The most distinctive residue of this site is a tyrosine in a loop near the start of the target chain: broad, aromatic and able to form hydrogen bonds. The target is the competence protein ComJ from Treponema, and the binder is a small helical protein of 85 residues.

Target sequence: MKELDLSYKQFCIFNIGLDNPFNDWTDIQVQQGFSIRKESIAVMTISEAGILVVDILEEDIIIECSQRIIEFEFFVEANGVEIATITNSFQIQLKNGRYKIRIQLCSEYDGKDTCYISFLKLQQDERLPRYLKYDEEITKLTNFVLDGKSAT

Starting binder sequence: MSEKLKELLEEIEELAEEVEEEDPEKSKRLKELKEVFEEMLEKYSSGEIKSIEELIKELKEFNKKGGPDSKEAQEARKFFKALKE

Modelled complex:
């Protein structure tokens, strides 16, 4: 498990070495709870600031305390990914390939969040991104906006 | 201190001035953000804070609340990008 400094309600996942890995956010992207482009997935957290604990799961399991669960398709091209908040980050070694990334968010109390991340085999015919569990902060949209912009 | 950091501080002040009449609370928050960034840069340049890791620890007590789309978040992303360059 790793601890990140959480600020402004976000973290991102991207291939190691990506320049400008953060994304801009529009009102619709805040409503849907993420801002995604091909190179980087930015995810809105439950707490705005504090500590984000990141726990990489080895198993395909649903964590009982999870308040929000979302899945993304992502191509790993750099033998790993980086997981970052605005201030700090860490890297994970992964074989290159196509993944379903499942992100499960729990908040113990305001300012203490845990993010459970699984890198799963993507099944044919899955439609991603998708929520497995919504909370009250996420607007249920018919179609997600998937054309995120780098925050340069 | 980098030129990008100086330009960022000027940008924040201009944003605060632009919104002061229509949203004085947002103007106040932007001015507070600028003051925090100035203090951090002063401590970093003076040697009181010697690494970015120490700077991050100093920021733990700063109010980093707000959504990912806020002006404060936009400026914070720019600040840390410039600081790491």
């Amino acid at each position: 498990m790793k601890e990140l400094d959480l600020s402004y309600k976000q973290f991102c996942i991207f291939n190691i070495g990506l320049d400008n890995p953060f994304n801009d956010w529009t009102d619709i992207q805040v409503q849907q709870g993420f801002s995604i482009r091909k190179e980087s997935i930015a995810v809105m957290t439950i707490s705005e600031a504090g500590i984000l604990v990141v726990d990489i799961l080895e198993e395909d399991i649903i964590i009982e305390c999870s308040q929000r669960i979302i899945e993304f398709e992502f191509f790993v091209e750099a033998n790993g990914v980086e997981i970052a908040t605005i201030t700090n980050s860490f890297q994970i070694q992964l074989k290159n390939g196509r993944y379903k990334i499942r992100i499960q968010l729990c908040s113990e109390y305001d300012g203490k969040d845990t993010c459970y991340i699984s890198f799963l085999k993507l099944q044919q015919d899955e439609r991603l991104p998708r929520y497995l569990k919504y909370d009250e902060e996420i607007t249920k949209l018919t179609n997600f906006v998937l054309d995120g912009k780098s925050a340069t | 201190m980098s030129e990008k950091l100086k330009e960022l501080l000027e940008e924040i002040e201009e944003l605060a001035e632009e919104v002061e009449e229509e949203d004085p609370e947002k103007s106040k928050r932007l001015k507070e953000l600028k003051e925090v960034f100035e203090e951090m840069l002063e401590k970093y340049s003076s040697g009181e804070i010697k690494s970015i890791e120490e700077l991050i620890k100093e920021l733990k007590e700063f109010n980093k609340k707000g959504g990912p789309d806020s002006k404060e978040a936009q400026e914070a992303r720019k600040f840390f990008k410039a600081l790491k360059e």

That tyrosine is target Tyr8. Around it lie a nonpolar surface, which includes target Phe22, Trp25, Val30, Met44 and Ile86, and two acidic residues, target Asp5 and Asp24. The binder meets this site with its third and fourth helices and the loop that joins them. In the starting model, binder Lys64 pairs with target Asp5, binder Pro68 fills the loop contact, and binder Arg77 and Phe80 cover the area near target Ile86.

Each design below is compared with the reference, the best design so far, and replaces it only if it is predicted to be better. Structures and effects alike are computed, by comparing modelled interfaces, and none has been measured.

### Arginine 77 to tryptophan

The first mutation is arginine 77 to tryptophan, in the fourth helix. In the reference, Arg77 hydrogen-bonds to target Gln10 and lies against target Phe22 and Ile86.

The predicted effect is neutral, and the starting design remains the reference. Trp77 rests on target Pro21, Phe22 and Ile86, but the hydrogen bond to Gln10 is gone. The binder also shifts, so that Lys60 takes over from Lys64 as the partner of target Asp5. A plausible reading is that the added aromatic contact roughly offsets the lost polar one.

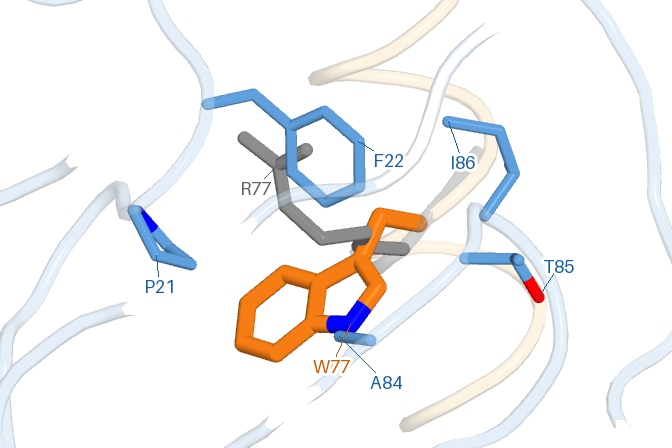
Arginine 77 (gray) to tryptophan (orange), with target residues Pro21, Phe22 and Ile86 in blue. Here and below, any dashes link polar atoms that lie close in one sampled model; the discussion ignores those that don't recur across predictions.

### Proline 68 to isoleucine, with arginine 77 to tryptophan

This design joins two mutations, proline 68 to isoleucine and arginine 77 to tryptophan. Pro68, in the loop before the fourth helix, touches target Lys9, Gln10, Trp25 and Met44. Arg77 has the contacts described above.

The modelled interface improves, and this design becomes the reference. Ile68 reaches target Val30 as well as Lys9, Trp25 and Met44, and its backbone hydrogen-bonds to Gln10. Trp77 lies on target Pro21, Phe22, Ala84, Ile86 and Ser89, while Lys60 again pairs with Asp5. Since tryptophan 77 alone is neutral, the gain appears only once isoleucine is present, probably because its nonpolar side chain suits this nonpolar pocket.

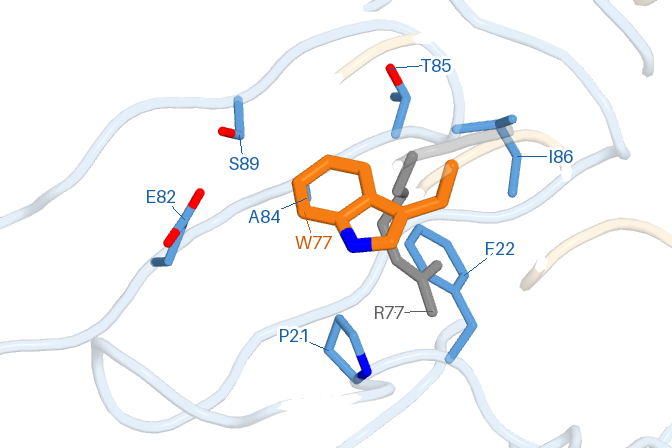
Arginine 77 to tryptophan in the design that also carries isoleucine 68, near target Pro21, Phe22, Ala84 and Ile86.

### Lysine 60 to histidine, with glutamate 75 to phenylalanine

Lysine 60 to histidine alters the third helix, and glutamate 75 to phenylalanine the fourth. Lys60 forms a salt bridge with target Asp5 and also touches target Thr87. Glu75 has only a marginal contact with target Thr152.

The pair is predicted to destabilize the complex strongly, and the reference stands. His60 hydrogen-bonds to target Ser7 but no longer meets Asp5, and Phe75 finds no lasting partner on the target. Loss of the charge pair with Asp5 may contribute, although the two mutations cannot be separated here.

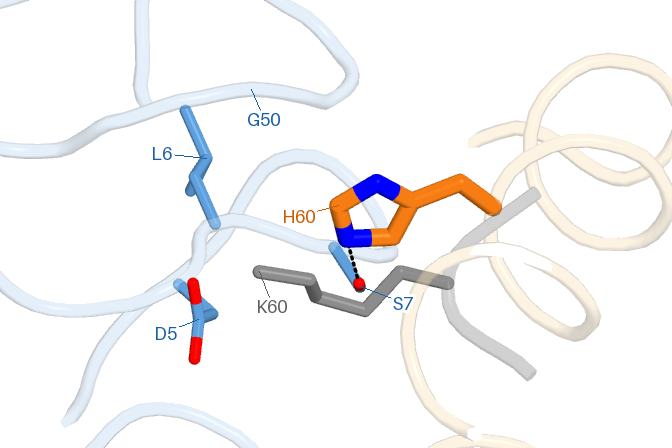
Lysine 60 to histidine, with target Asp5, Ser7 and Gly50.

### Asparagine 63 to histidine

Asparagine 63 to histidine places an aromatic ring in the third helix, facing the target's tyrosine. Asn63 packs against target Tyr8 in the reference.

The predicted effect is strongly negative, so asparagine is kept. Locally the contacts look richer: His63 touches target Ser7, Tyr8 and Ile86 and hydrogen-bonds to Tyr8. Elsewhere, binder Lys71 loses its salt bridge with target Asp24, and Lys78 its hydrogen bond to target Asn20. Those losses may matter, but the contacts at position 63 do not explain the result.

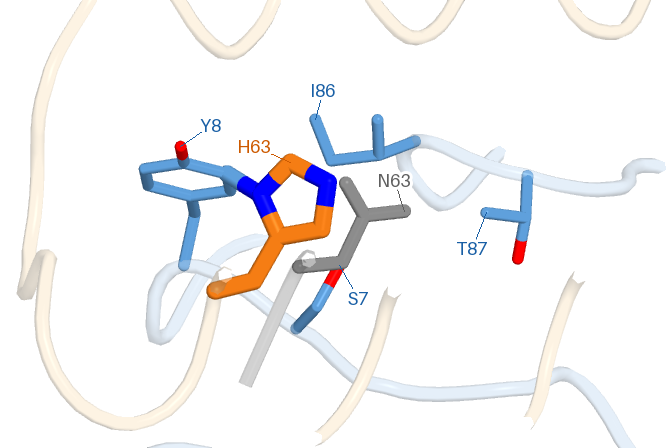
Asparagine 63 to histidine, beside target Ser7, Tyr8 and Ile86.

### Isoleucine 68 to glutamine

Isoleucine 68 to glutamine exchanges a nonpolar side chain for a polar one. Ile68 touches target Lys9, Trp25, Val30 and Met44, with a backbone hydrogen bond to Gln10.

The modelled interface deteriorates markedly, and isoleucine stays. Gln68 still touches Lys9, Trp25 and Met44, but contact with Val30 and the backbone hydrogen bond are both lost. The likely reason is polarity: an amide group is poorly matched to a largely nonpolar pocket.

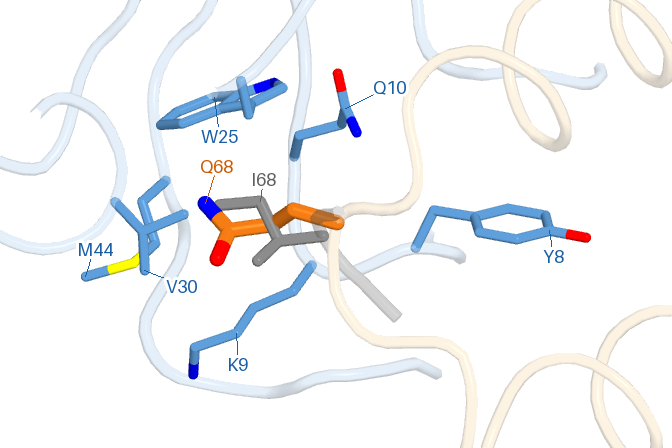
Isoleucine 68 to glutamine, among target Lys9, Gln10, Trp25, Val30 and Met44.

### Lysine 60 to tyrosine

Lysine 60 to tyrosine is a single mutation at the position that pairs with target Asp5 and touches target Thr87.

This design is predicted to destabilize the complex, and the reference is unchanged. Tyr60 only grazes target Ala49 and Gly50, and the salt bridge is gone. Tyrosine carries no positive charge to offer Asp5, which probably accounts for part of the loss.

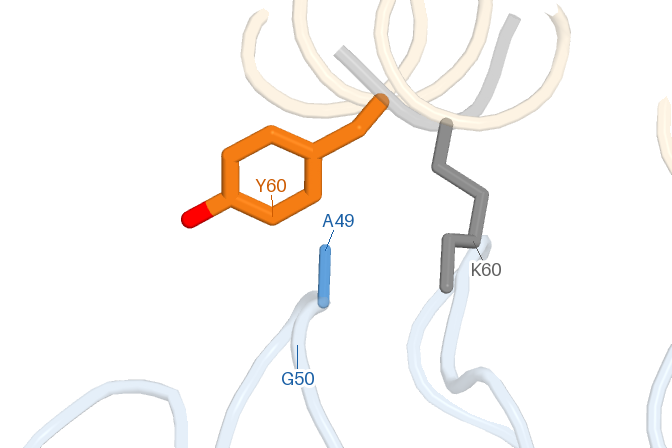
Lysine 60 to tyrosine, with target Ala49 and Gly50.

### Phenylalanine 37 to tyrosine

Phenylalanine 37 to tyrosine lies in the second helix, away from the interface. Phe37 has no steady contact with the target.

The predicted effect is positive, and the mutation is carried forward. Tyr37 does not reach the target either. The changes appear elsewhere: binder Asn63 and Ala76 now pack against target Ile86, and Trp77 reaches target Phe14, while Lys78 gives up its hydrogen bond to Asn20. Any influence of Tyr37 must be indirect, and the contacts do not show how it arises.

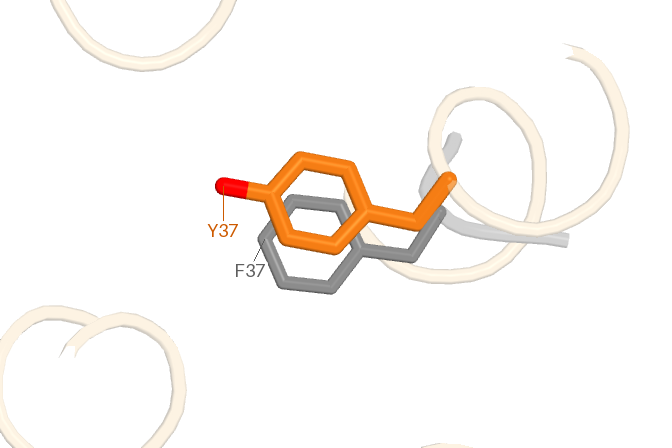
Phenylalanine 37 to tyrosine, with no target residue close enough to be drawn.

### Glycine 67 to alanine, with isoleucine 68 to glutamine

Two neighbouring loop residues change: glycine 67 to alanine and isoleucine 68 to glutamine. Gly67 barely meets target Tyr8. Ile68 in this reference packs against target Trp25, Val30 and Met44, and its backbone hydrogen-bonds to Gln10.

The double mutation is predicted to be strongly destabilizing, and neither change is kept. Ala67 is as marginal as glycine was. Gln68 keeps all three side-chain neighbours but loses the backbone hydrogen bond. The outcome matches that of glutamine 68 alone in the earlier reference, again consistent with a polar group placed among nonpolar ones; the share due to alanine is unknown.

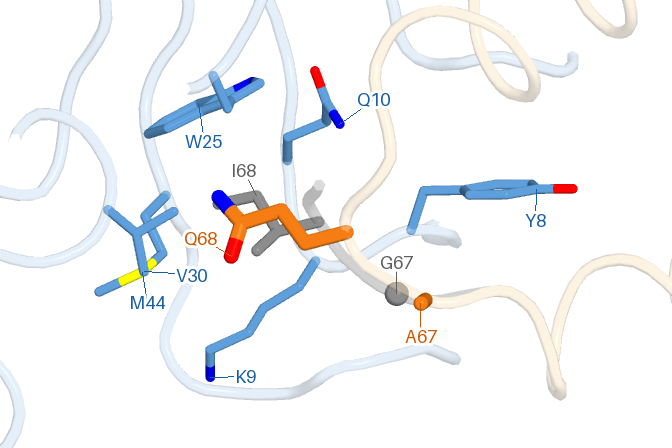
Glycine 67 to alanine and isoleucine 68 to glutamine, near target Tyr8, Gln10, Trp25, Val30 and Met44.

### Lysine 60 to alanine, with tryptophan 77 to tyrosine

This design combines lysine 60 to alanine with tryptophan 77 to tyrosine. Lys60 holds target Asp5 and touches Thr87. Trp77 covers target Phe14, Pro21, Phe22, Ala84, Ile86 and Ser89.

The modelled interface deteriorates, and the reference holds. Ala60 scarcely meets Thr87. Tyr77 keeps Pro21, Phe22 and Ile86 and gains a hydrogen bond to target Glu82, but covers fewer residues. Both the missing charge and the smaller ring are plausible causes, and this design cannot apportion them.

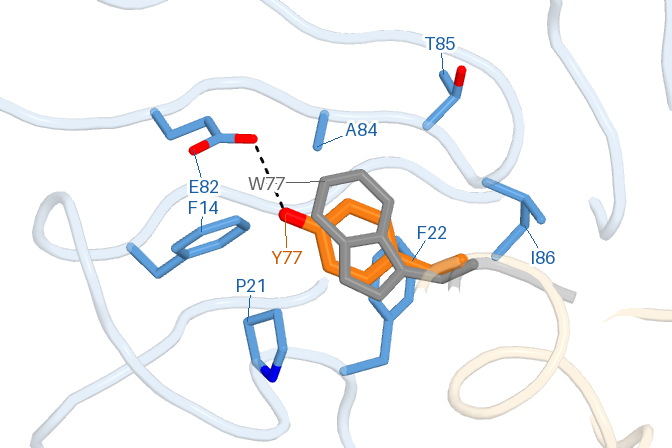
Tryptophan 77 to tyrosine, with target Phe14, Pro21, Phe22, Glu82 and Ile86.

### Isoleucine 68 to proline

Isoleucine 68 to proline restores the starting residue in the current reference. Ile68 has its contacts with target Trp25, Val30 and Met44 and its backbone hydrogen bond to Gln10.

A large negative effect is predicted, so isoleucine remains. Pro68 packs against target Lys9, Gln10, Trp25 and Met44 and keeps the backbone hydrogen bond, but it no longer touches Val30. Its smaller nonpolar surface probably fills the pocket less well.

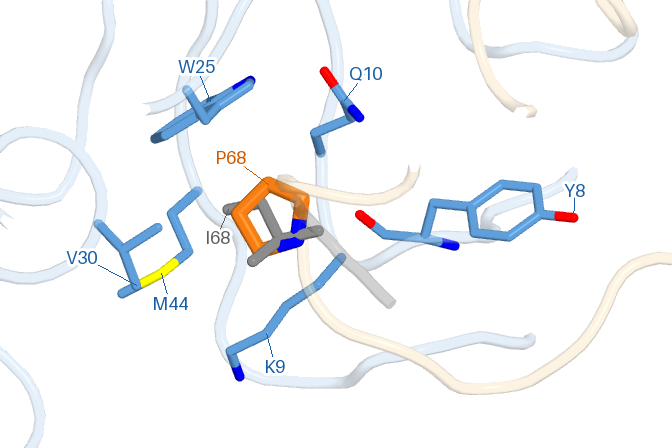
Isoleucine 68 to proline, with target Lys9, Gln10, Trp25, Val30 and Met44.

### Glutamine 74 to serine, with lysine 84 to histidine

Both mutations fall in the fourth helix: glutamine 74 to serine and lysine 84 to histidine. The Gln74 side chain packs against target Asn20 and Phe22 and hydrogen-bonds to the backbone of Phe22. The Lys84 side chain hydrogen-bonds to the backbone of target Thr87.

Together they are predicted to destabilize the complex strongly, and both are dropped. Ser74 is left with faint contacts to target Ala151 and Thr152, and His84 barely touches Thr87. Both hydrogen bonds are lost, perhaps because the new side chains are shorter. Which loss costs more is not resolved.

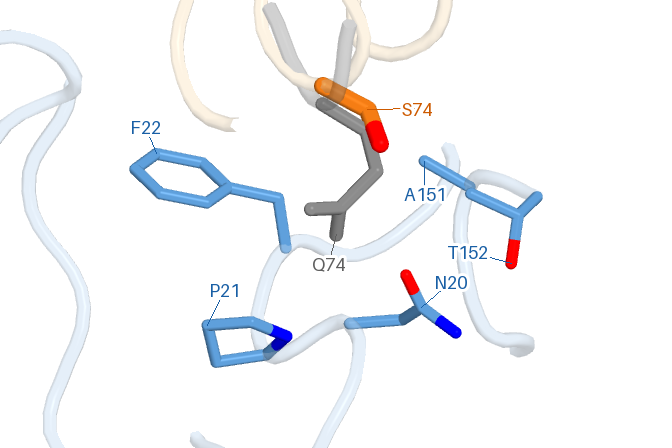
Glutamine 74 to serine, with target Asn20, Phe22, Ala151 and Thr152.

### Isoleucine 68 to tryptophan

Isoleucine 68 to tryptophan puts a much larger nonpolar side chain in the loop, where Ile68 contacts target Trp25, Val30 and Met44 and makes the backbone hydrogen bond to Gln10.

The modelled interface is far poorer, and the reference is retained. Trp68 touches Lys9, Trp25 and Val30, but loses Met44 and the backbone hydrogen bond. Nonpolar character alone seems insufficient: tryptophan is probably too bulky for the space isoleucine occupies.

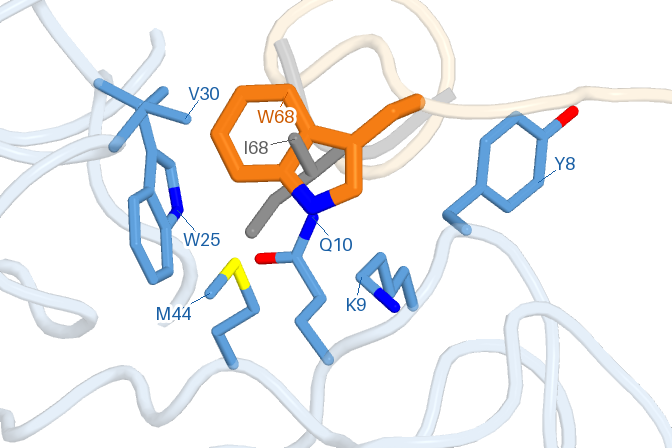
Isoleucine 68 to tryptophan, with target Lys9, Gln10, Trp25, Val30 and Met44.

### Arginine 29 to tyrosine, with isoleucine 56 to valine

Arginine 29 to tyrosine is in the second helix and isoleucine 56 to valine in the third. Both old residues sit at the margin: Arg29 brushes target Tyr8, and Ile56 brushes target Thr87.

The predicted effect is strongly negative, and neither mutation is kept. Tyr29 gains a hydrogen bond to Tyr8, while Val56 has no steady contact. Meanwhile binder Asn63 loses its hydrogen bond to Tyr8, and Ala73 its packing there. The new bond may compete with these older contacts, but the size of the drop is not explained, nor is either mutation singled out.

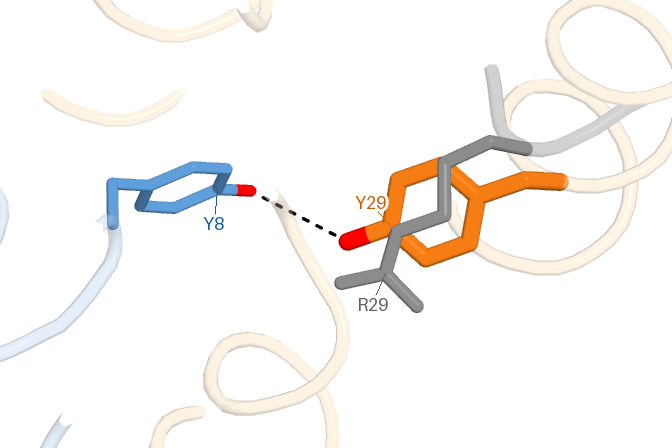
Arginine 29 to tyrosine, with target Tyr8.

### Lysine 60 to threonine

Lysine 60 to threonine replaces the long, charged side chain that bridges to target Asp5 and packs against target Thr87.

This mutation is predicted to weaken the complex greatly, and lysine stays. Thr60 still touches Thr87 but does not reach Asp5. Threonine is short and uncharged, so the lost salt bridge is again the likeliest reason.

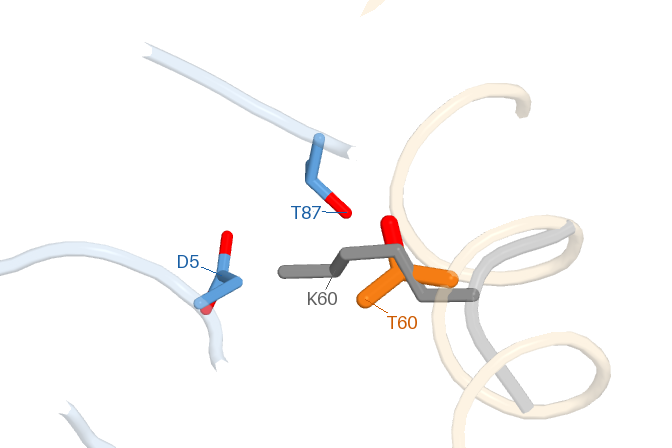
Lysine 60 to threonine, with target Asp5 and Thr87.

### Isoleucine 68 to valine

Isoleucine 68 to valine is the most conservative change at this position, shortening the side chain that meets target Trp25, Val30 and Met44. The backbone of Ile68 also hydrogen-bonds to Gln10.

The predicted effect is negative, and isoleucine is retained. Val68 touches Lys9, Trp25 and Met44, but loses Val30 and the backbone hydrogen bond. The smaller side chain probably leaves part of the pocket unfilled.

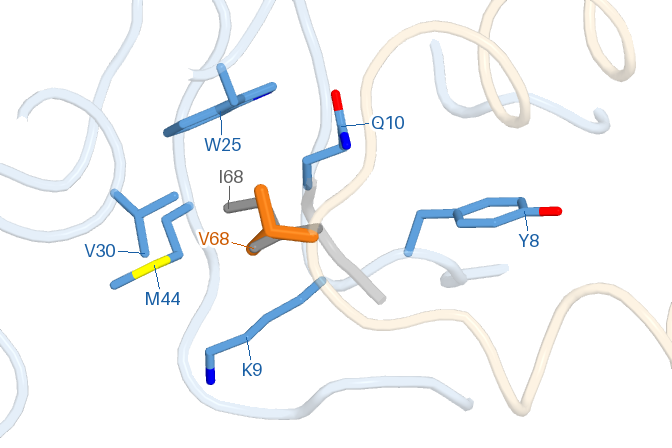
Isoleucine 68 to valine, with target Lys9, Gln10, Trp25, Val30 and Met44.

### Asparagine 63 to histidine, in the current reference

Asparagine 63 to histidine is now made alongside tyrosine 37. Asn63 hydrogen-bonds to target Tyr8 and packs against Tyr8 and target Ile86.

Here the mutation is predicted to stabilize the complex, and it enters the reference. His63 keeps the same contacts, and binder Lys78 regains its hydrogen bond to Asn20. An aromatic ring may suit Tyr8 and Ile86, yet the same mutation was strongly negative before tyrosine 37 was present. Its effect therefore depends on context, and the contacts do not fully explain the reversal.

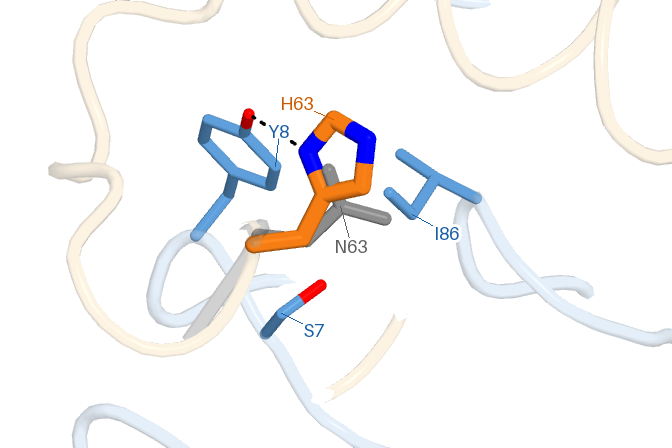
Asparagine 63 to histidine in the design carrying tyrosine 37, with target Tyr8 and Ile86.

### Serine 70 to glycine

Serine 70 to glycine removes a small polar side chain at the start of the fourth helix. Ser70 makes only slight contact with target Asn23, Trp25 and Ala151.

The modelled interface improves, and glycine is carried forward. Gly70 itself remains marginal. Next to it, the backbone of Asp69 now hydrogen-bonds to target Gln10, and the Lys71 side chain hydrogen-bonds to the backbone of Ala151, though Lys78 loses Asn20. The smaller residue may let its neighbours settle against the target.

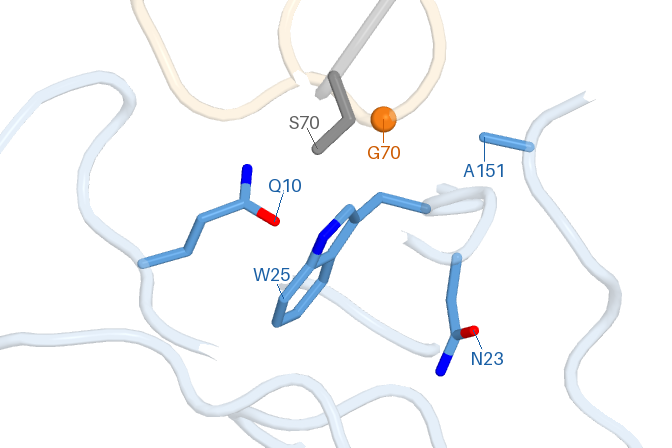
Serine 70 to glycine, with target Gln10, Asn23, Trp25 and Ala151.

### Aspartate 69 to glutamate

Aspartate 69 to glutamate lengthens an acidic side chain in the loop. The contact of Asp69 is a backbone hydrogen bond to target Gln10.

No real change is predicted, and aspartate stays in the reference. Glu69 keeps the backbone bond and adds packing against Tyr8. The charge is the same in both, which fits a neutral result.

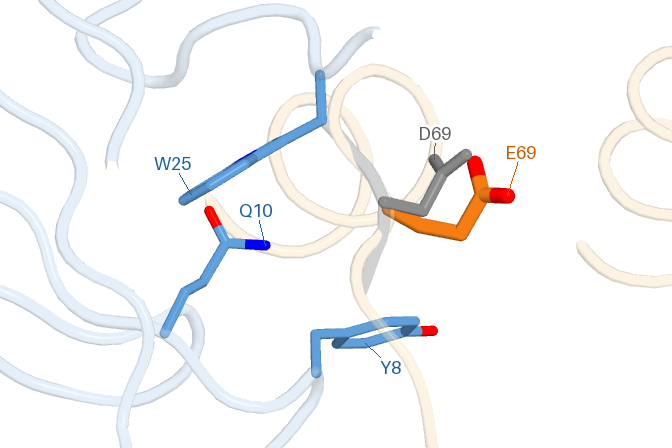
Aspartate 69 to glutamate, with target Tyr8, Gln10 and Trp25.

### Glycine 67 to methionine, with alanine 73 to tryptophan

Glycine 67 to methionine and alanine 73 to tryptophan both add bulk. Gly67 barely touches target Tyr8 and Glu48, whereas Ala73 packs against Tyr8 and Phe22.

The pair is predicted to be strongly destabilizing, and the reference is kept. Trp73 gains target Gln10 and Ile86, but binder Ile68 loses Trp25, Val30 and Met44. The added bulk probably pushes the loop out of its pocket; which residue is responsible remains open.

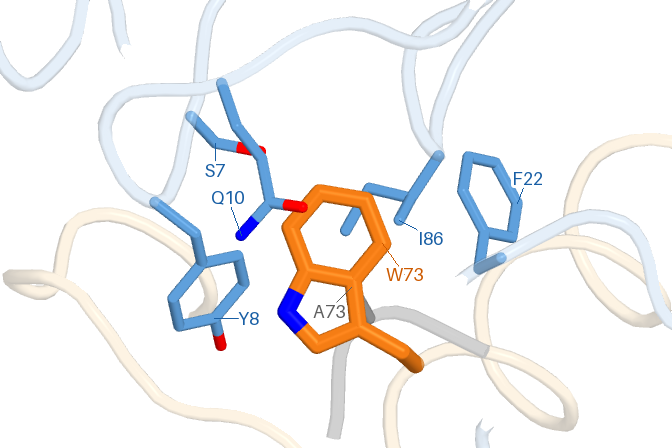
Alanine 73 to tryptophan, with target Tyr8, Gln10, Phe22 and Ile86.

### The final design and what the target favors

The best design overall is the one carrying tyrosine 37, histidine 63, isoleucine 68, glycine 70 and tryptophan 77. It is predicted to be far better than the starting design, and its modelled interface is confident.

Final binder sequence: MSEKLKELLEEIEELAEEVEEEDPEKSKRLKELKEVYEEMLEKYSSGEIKSIEELIKELKEFHKKGGIDGKEAQEAWKFFKALKE

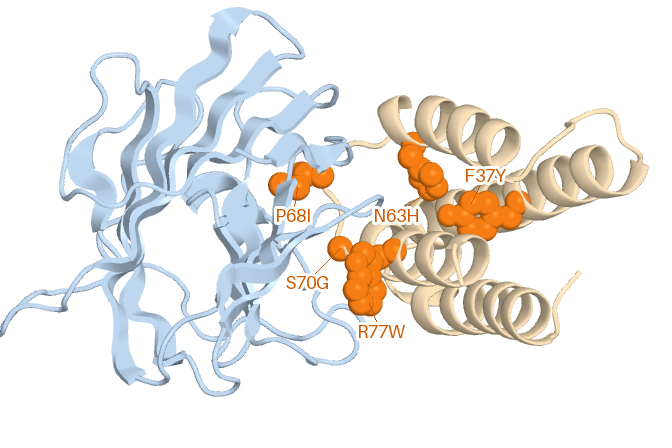
The whole final complex, with the target in pale blue, the binder in pale orange and the side chains that differ from the start as orange spheres.

The predictions favor a binder that places a medium-sized nonpolar side chain in the pocket of target Trp25, Val30 and Met44. At position 68, isoleucine surpasses proline, valine, tryptophan and glutamine, so the side chain should be neither polar, nor small, nor very bulky.

They also favor a long, positively charged residue facing target Asp5. Lysine 60 outperforms tyrosine and threonine as single mutations, and the designs with histidine or alanine there also fare worse, though each carries a second change. Lysine 71 offers a similar charge pairing with target Asp24, but was not itself tested.

Near target Pro21, Phe22 and Ile86, a broad aromatic residue at position 77 is compatible with the best design, although tryptophan alone brought no gain over arginine. Glutamine 74 and lysine 84 seem worth keeping for their hydrogen bonds to the target backbone, with the caution that they were changed only together. Beside target Tyr8, histidine 63 is favored only in the later context.

Where the binder runs close to the target, small residues appear safer: glycine at position 70 helps, and bulk at 67 and 73 together is costly. Finally, tyrosine 37 shows that a residue without target contacts can still shift the prediction, for reasons the contacts leave unexplained.